# Fitting a nanobody to a bacterial helix-turn-helix protein

This site asks a binder to cover nonpolar surface without stranding the charged groups around it. The target is a bacterial HTH cro/C1-type domain-containing protein, and the face in question mixes leucines with acidic and basic side chains across its helices and a connecting loop. Any polar group that gives up water on binding needs a new partner. All structures and outcomes here are computed by a structure prediction model, and none has been measured experimentally.

Target sequence: MEQTFGKLIRQARKEKFYSQRQLAALLEVDFTYLSKLENDRADYSPKEDVIRGLARNLGLDEEELIFLAGRIPQHYEKFLKENNKSMTALFRRMQENPNFAQQIFEAAREVE

Starting nanobody: QVQLVESGGGSVQAGGSLRLSCAASGSTSRIYWYGWFRQAPGKEREGVAALKTSNGNTYYANSVKGRFTVSLDNAKNTVYLQMNSLKPEDTALYYCAARLRSGLYVLRPEEYDYWGQGTQVTVSA

In silico complex, binder last:
Amino acid sequence: MEQTFGKLIRQARKEKFYSQRQLAALLEVDFTYLSKLENDRADYSPKEDVIRGLARNLGLDEEELIFLAGRIPQHYEKFLKENNKSMTALFRRMQENPNFAQQIFEAAREVE
Amino acid sequence: QVQLVESGGGSVQAGGSLRLSCAASGSTSRIYWYGWFRQAPGKEREGVAALKTSNGNTYYANSVKGRFTVSLDNAKNTVYLQMNSLKPEDTALYYCAARLRSGLYVLRPEEYDYWGQGTQVTVSA
């Protein structure tokens, strides 16, 4: 069963025994905004530094949490712009062909 | 197939320092996270620190933050845990672990695929 970003953050926070106010203070964000994030009612996605702060305080992988929030880490921005046509084709093909996507994911895990 | 061998454990007085080493061999290029865990007598194994191999990001349990540092020497495939300002509460069997798959939670022992045999750290008052 898929969990939303907000539900996952709420669960991870509770596992660390933080109140919403405690976590908001650690992140230096408004308590009301954090509450909205956890309930999937925030008017905008959190900035990357807020997501990284969530990950660090909750013991989560920063980049995976950024992707789960529907964002791409900022340091990939130049690469994406310079390779926009290839990336468009790659994402389309991966979505259309699960076997191809799996092959690409497996290739990405293999490092010299 | 990954093998992990810890070393560097020992006895030290409170306030002292130790550096643990974990030499990794085998399919080390596939390791996504290295983790350090510890288990005190009568307690469950708990996460201490973790390091992501792709970008060097580190995570620490709150009980050791500011005192312990995890680092990686890629050329030697060796991960280190520098333990400063040691307390008697840090006494435990310390394990190195490796994780070959992605996953959101970075300090859960059940997420780690390969484990060393452990090295004992004893901190006396």

Numbering runs sequentially along each chain and follows no antibody scheme. At the start, the nanobody's CDR3 lies along the target's G59–D61 loop, while nanobody W33 and K52 hold target D61 through a hydrogen bond and a salt bridge.

## Y59W

Nanobody Y59, in CDR2, lies against target R56, G59 and L60 and hydrogen-bonds to the backbone of L60 and E62. The Y59W variant's predicted affinity probably sinks below that of the starting design. The model cannot place the variant reliably, so we can only infer that the bulkier indole, which lacks the hydroxyl, fits this loop less well.

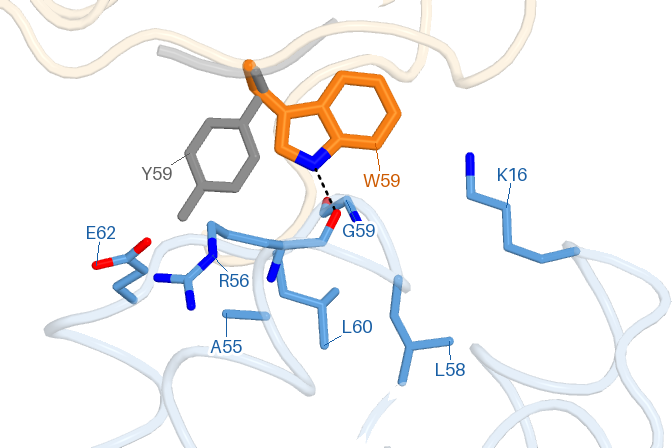
Y59W near target R56, G59, L60 and E62, with the old side chain gray, the new one orange and target residues blue. These views use one predicted model apiece and draw its polar contacts as dashes; the text counts only contacts that most of the models share.

## Y105V

In CDR3, Y105 rests on target L60. Per the model, Y105V probably impairs recognition of the target severely. No dependable binding geometry emerges, but a short, branched valine plausibly cannot cover the surface that the ring does.

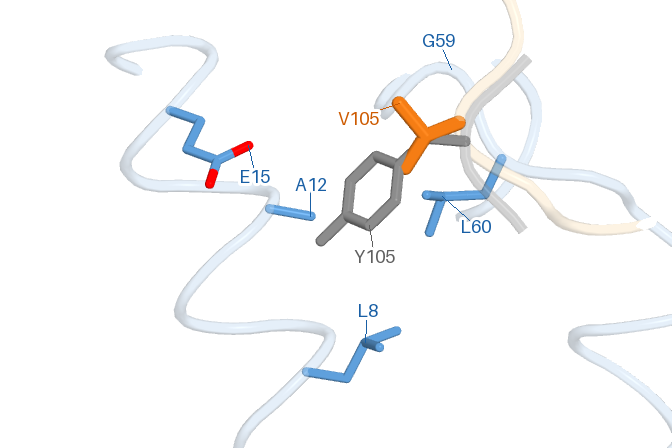
Y105V laid onto the earlier design's pose, with target L8, A12, E15 and L60.

## S29G

S29, in CDR1, only grazes V111 and E112 at the target's C-terminus. S29G is likely a wash, and the starting design stands. Glycine makes no lasting contact. Nanobody R30 loses its like-charge proximity to target R109, while nanobody K52 loses its packing against target D61, so a small gain and a small loss may cancel.

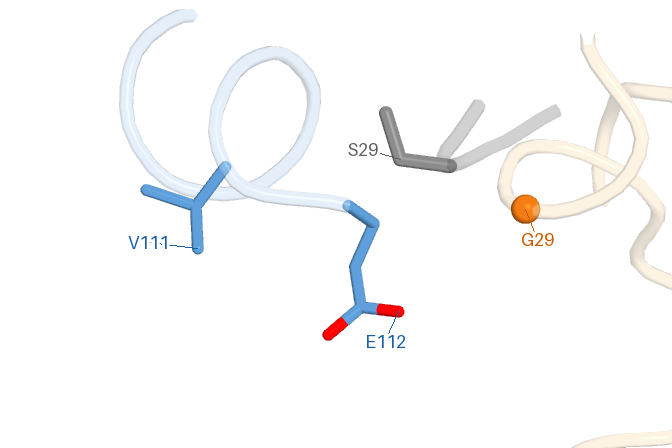
S29G beside target V111 and E112.

## N57Q

N57, in CDR2, just reaches target E62, and glutamine offers the same amide on a chain one methylene longer. The N57Q variant's predicted affinity probably rises above that of the start, making it the best design so far. Q57 lies against target E62 and hydrogen-bonds to the backbone of L60 and E62. The extra reach appears to bring the amide within range of main-chain groups that asparagine misses.

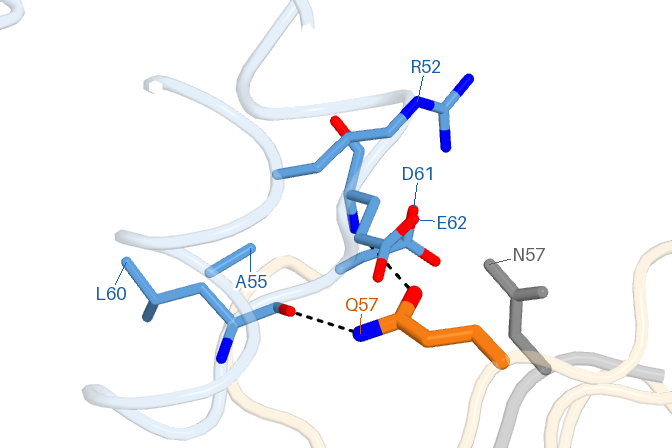
N57Q with target L60, D61 and E62.

## R108P

R108, in CDR3, forms a salt bridge with target E15. Per the model, R108P probably enhances recognition of the target, and it is carried forward with N57Q.

Proline has no steady contact of its own. However, nanobody Y105 now meets target A12 and hydrogen-bonds to E15, while nanobody V106 loses its contact with target D61. Removing arginine may free E15 for the tyrosine, or proline may restrain the loop in a useful shape. This candidate cannot separate the two explanations.

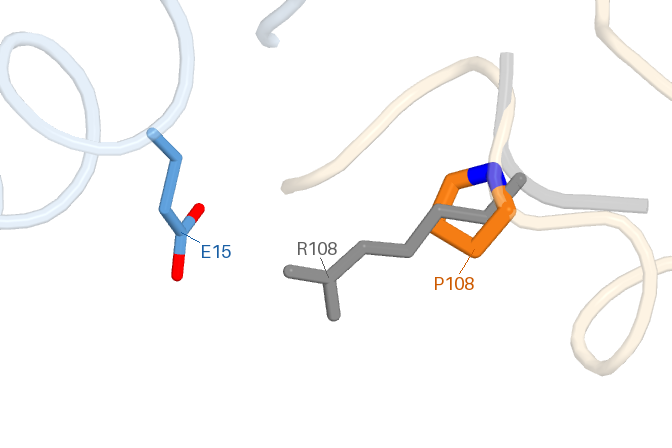
R108P near target E15.

## Y105L

In the best design so far, Y105 covers target A12 and L60 and hydrogen-bonds to E15. Y105L is likely a setback. Leucine only brushes target G59 and L60, which suggests that hydrophobicity cannot replace tyrosine's reach and polar tip.

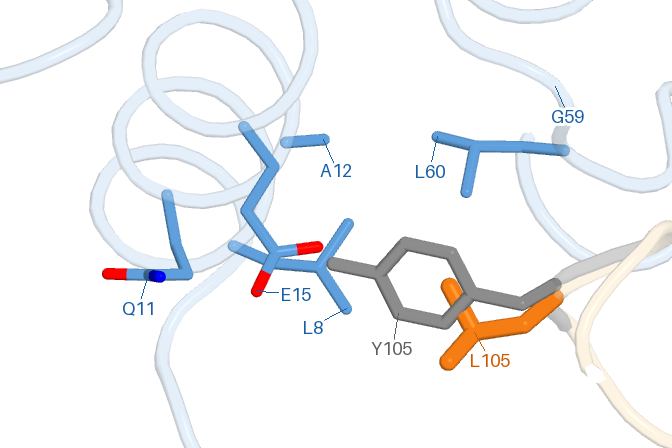
Y105L with target A12, E15, G59 and L60.

## S29I

Nanobody S29 now sits against target E112, and this mutation gives it a larger, nonpolar side chain. The S29I variant's predicted affinity probably stays level with the best design so far, so serine remains. Isoleucine leans on target V111 instead, and nanobody Y105 loses contact with target A12. Together with S29G, this suggests that little depends on the side chain at 29.

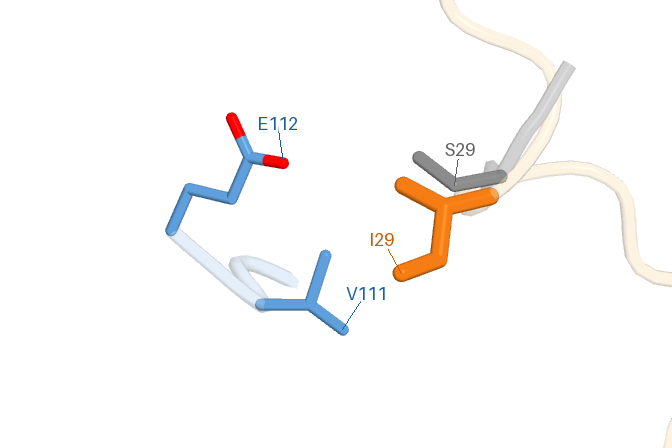
S29I alongside target V111 and E112.

## L104G

L104, in CDR3, nestles among target L8, L60, E64 and L65, while its backbone hydrogen-bonds to E64 and to the main chain of D61. Per the model, L104G probably impairs recognition of the target badly. The variant has no trustworthy placement. Glycine presumably leaves the leucine-rich patch uncovered and may also loosen the loop that presents those backbone bonds.

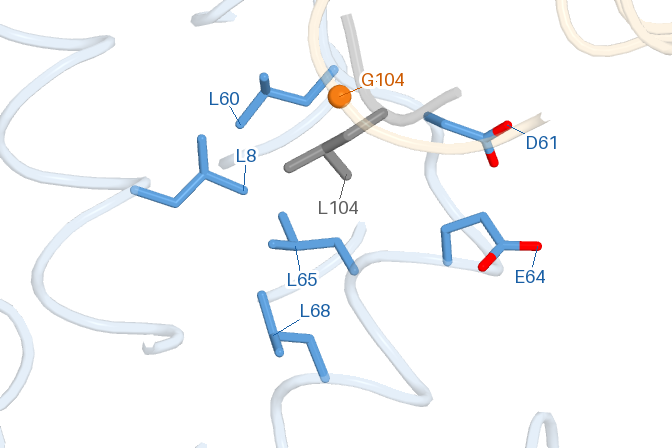
L104G among target L8, L60, D61, E64 and L65.

## Y59P

Nanobody Y59 now hydrogen-bonds to target K16 and lies across R56 and G59. Y59P is likely a step backward. Proline keeps only a glancing contact with target G59. Nanobody V106 regains contact with target D61, but nanobody Y105 loses its bond to target E15. With tryptophan also disfavored, the position seems to suit tyrosine's particular size and hydroxyl.

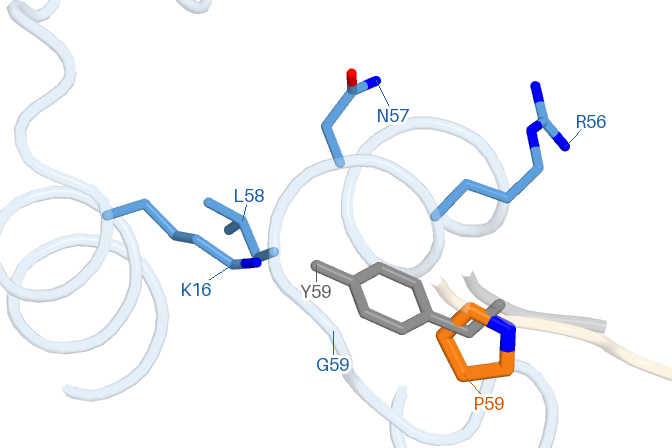
Y59P with target K16, R56 and G59.

## Y105I

This candidate puts isoleucine in place of the nanobody tyrosine that spans target A12 and L60 and bonds to E15. Its predicted affinity probably falls below that of the best design so far. Like leucine, isoleucine merely skims target G59 and L60, apparently too short to reach the helix carrying A12 and E15.

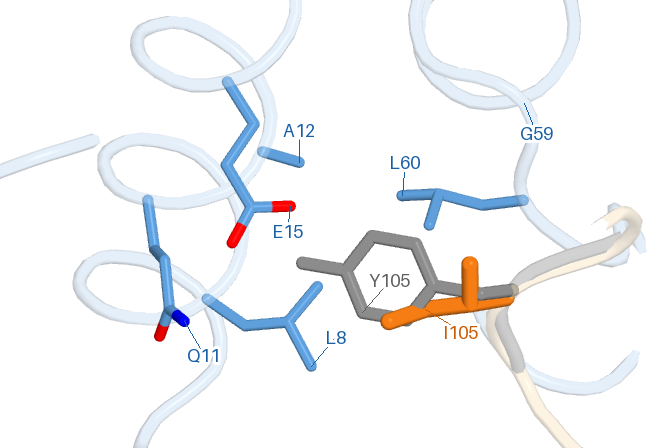
Y105I near target A12, E15, G59 and L60.

## L104D

Here a carboxylate goes where nanobody L104 meets target L8, L60, E64 and L65. Per the model, L104D probably weakens recognition of the target drastically. There is no reliable complex to inspect, but burying a negative charge among leucines, close to target D61 and E64, would be expected to cost both desolvation and repulsion.

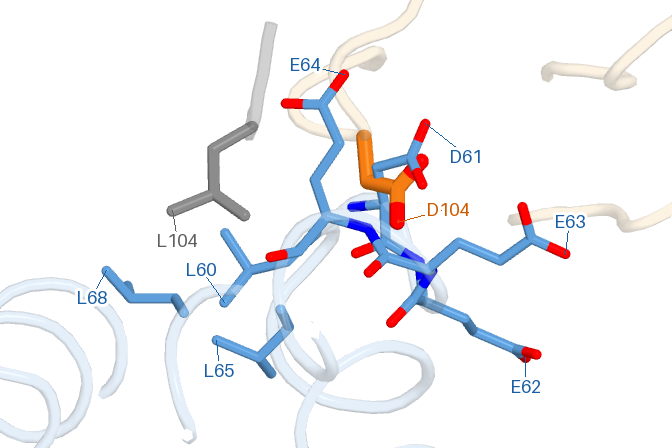
L104D laid onto the earlier design's pose, with target L60, D61, E64 and L65.

## L104Y

The same nanobody leucine, seated against target L8, L60, E64 and L65, now becomes an aromatic residue. L104Y is likely an improvement, and it joins N57Q and R108P in the best design so far.

Y104 keeps the main-chain bond to target D61 and the packing with L8 and E64, and it trades L60 and L65 for L68. Its neighbor Y105 gains contact with target L8 and a hydrogen bond to Q11. Hydrogen bonds from nanobody N62 to target Y18, and from the nanobody backbone at 103 and 104 to target E64, disappear. The ring's longer reach and the fuller seating of Y105 plausibly outweigh these losses.

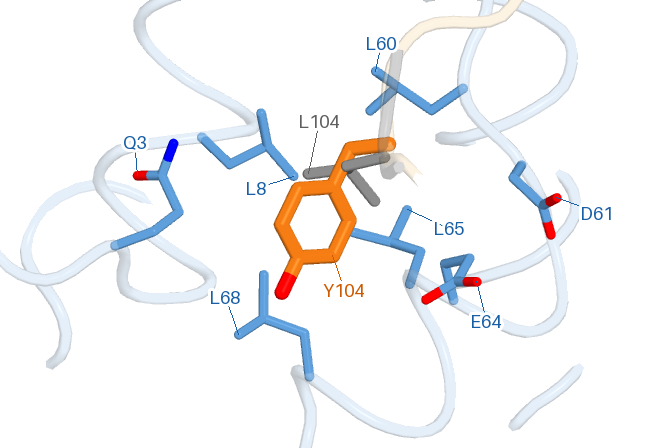
L104Y among target L8, D61, E64 and L68.

## L100Q

L100 belongs to CDR3 but has no persistent contact with the target. The L100Q variant's predicted affinity probably matches that of the best design so far, and leucine stays. Glutamine does not engage the target either, which may explain the indifference. Elsewhere, nanobody R30 gains a hydrogen bond to the backbone of target R109, and nanobody Y32 loses one to target E64.

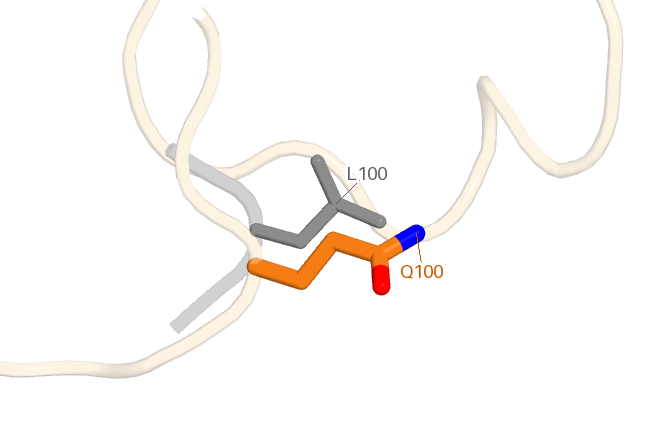
L100Q, with no target residue close enough to be drawn.

## R30V

R30, in CDR1, lies against target E112 and forms a salt bridge with it. Per the model, R30V probably leaves recognition of the target intact, and the mutation is not adopted. Valine touches target V111 instead. A salt bridge at a chain end, where mobility and hydration tend to be high, may be worth no more than a small nonpolar contact.

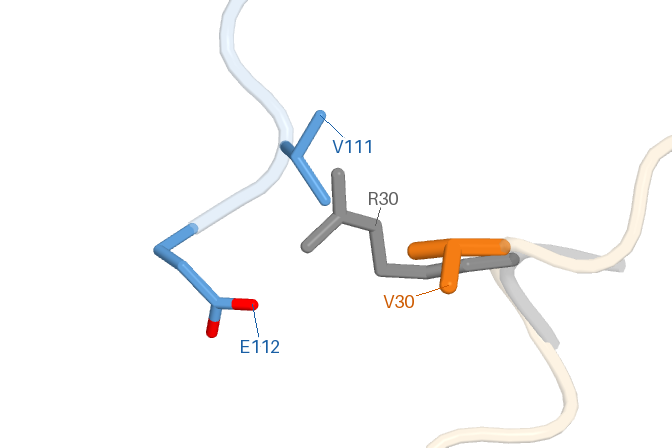
R30V beside target V111 and E112.

## R30L

Leucine now replaces the same nanobody arginine, the partner of target E112. R30L likely makes no real difference, so arginine is retained. Leucine also settles against target V111, and nanobody Y59 loses contact with target R56. The added nonpolar bulk seems to buy nothing at this edge of the interface.

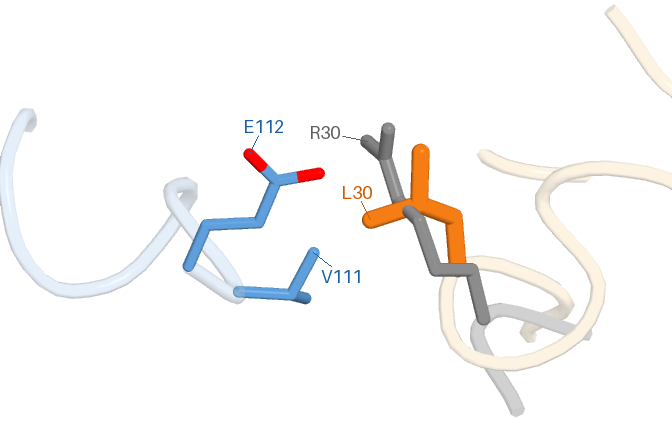
R30L with target V111 and E112.

## Y105M

By now nanobody Y105 contacts target L8, A12, E15 and L60 and hydrogen-bonds to Q11 and E15. The Y105M variant's predicted affinity probably drops below that of the best design so far. Methionine reaches target Q11, A12 and L60 but makes neither hydrogen bond, and nanobody Y32 loses its bond to target E64. Reach alone therefore seems insufficient, although no candidate separates the value of the ring from that of its hydroxyl.

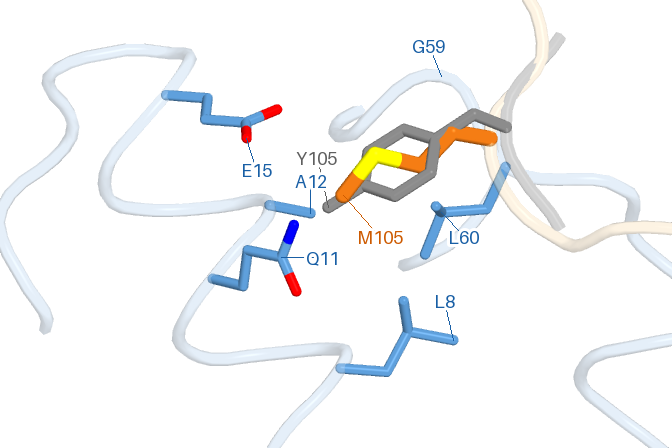
Y105M with target L8, Q11, A12, E15 and L60.

## V106T

V106, in CDR3, presses against target G59 and L60 and shares a main-chain hydrogen bond with G59. Threonine has nearly the same shape, with a hydroxyl in place of a methyl. V106T is likely a major setback. The nanobody shifts on the target, T106 holds no stable contact, and nanobody Y32 loses its bond to target E64. The cost of burying an unpartnered hydroxyl may be what disrupts the backbone pairing.

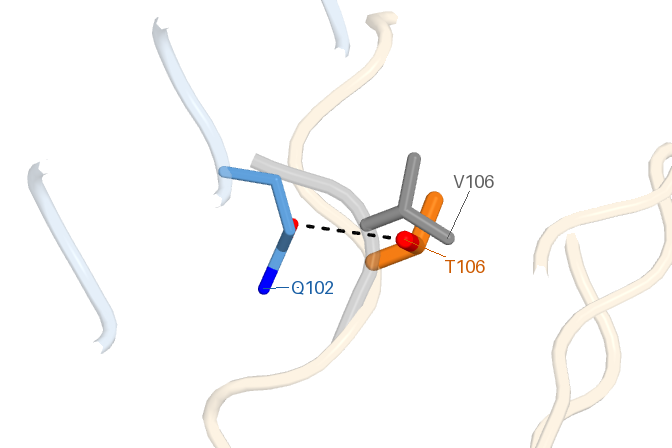
V106T with the old binder laid onto the new pose, near target Q102.

## Y104R

Nanobody Y104 lies against target L8, E64 and L68 and bonds to the main chain of D61. The Y104R variant's predicted affinity probably sinks far below that of the best design so far. Arginine keeps the backbone bond and the contacts with target L8 and L68, but loses E64, while nanobody Y105 loses its bond to target Q11. These modest changes do not fully explain so large a drop. A charge may simply be costly among these leucines, even with acidic residues nearby.

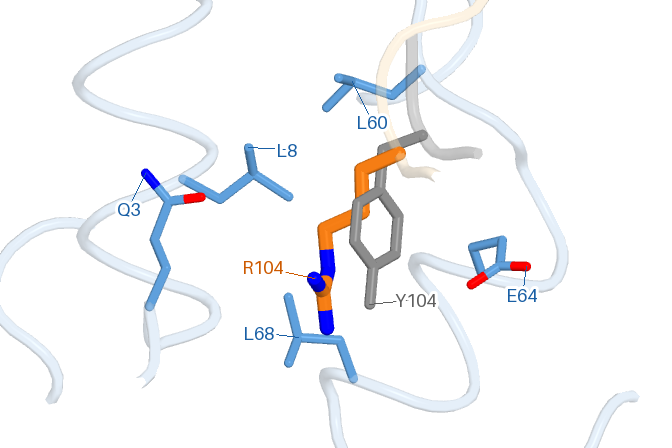
Y104R among target L8, L60, E64 and L68.

## The design with N57Q, R108P and L104Y

The best design overall carries N57Q, R108P and L104Y. It is predicted to bind far better than the starting nanobody, although confidence in its modelled interface is only moderate.

Final nanobody: QVQLVESGGGSVQAGGSLRLSCAASGSTSRIYWYGWFRQAPGKEREGVAALKTSNGQTYYANSVKGRFTVSLDNAKNTVYLQMNSLKPEDTALYYCAARLRSGYYVLPPEEYDYWGQGTQVTVSA

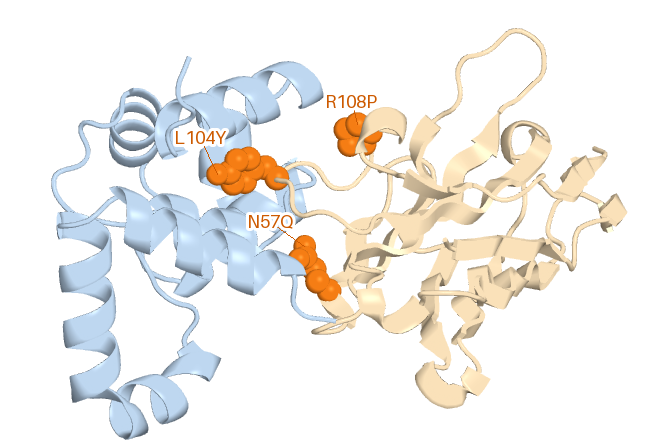
The whole final complex, with the target pale blue, the binder pale orange and the side chains changed by N57Q, R108P and L104Y as orange spheres.

## What this target wants from a binder

The predictions favor an interface built on nanobody positions 104 to 106, whose backbone pairs with target G59 and D61. Position 104 wants a large, uncharged side chain against the target's leucines, with tyrosine preferred to leucine. Position 105 favors tyrosine, which covers nonpolar surface while bonding to target Q11 and E15. Position 106 favors nonpolar valine against target G59 and L60.

Around this core, the model prefers glutamine at nanobody position 57 to reach the target backbone, tyrosine at 59, and proline over a salt-bridging arginine at 108. Nanobody W33 and K52 hold target D61 in both the starting and final designs, but no mutation tests them. The substitutions tried at nanobody positions 29, 30 and 100 matter little.

The changes to avoid, according to these predictions, are glycine or a charge of either sign at 104, aliphatic replacements for the tyrosine at 105, tryptophan or proline at 59, and even the modest polarity of threonine at 106.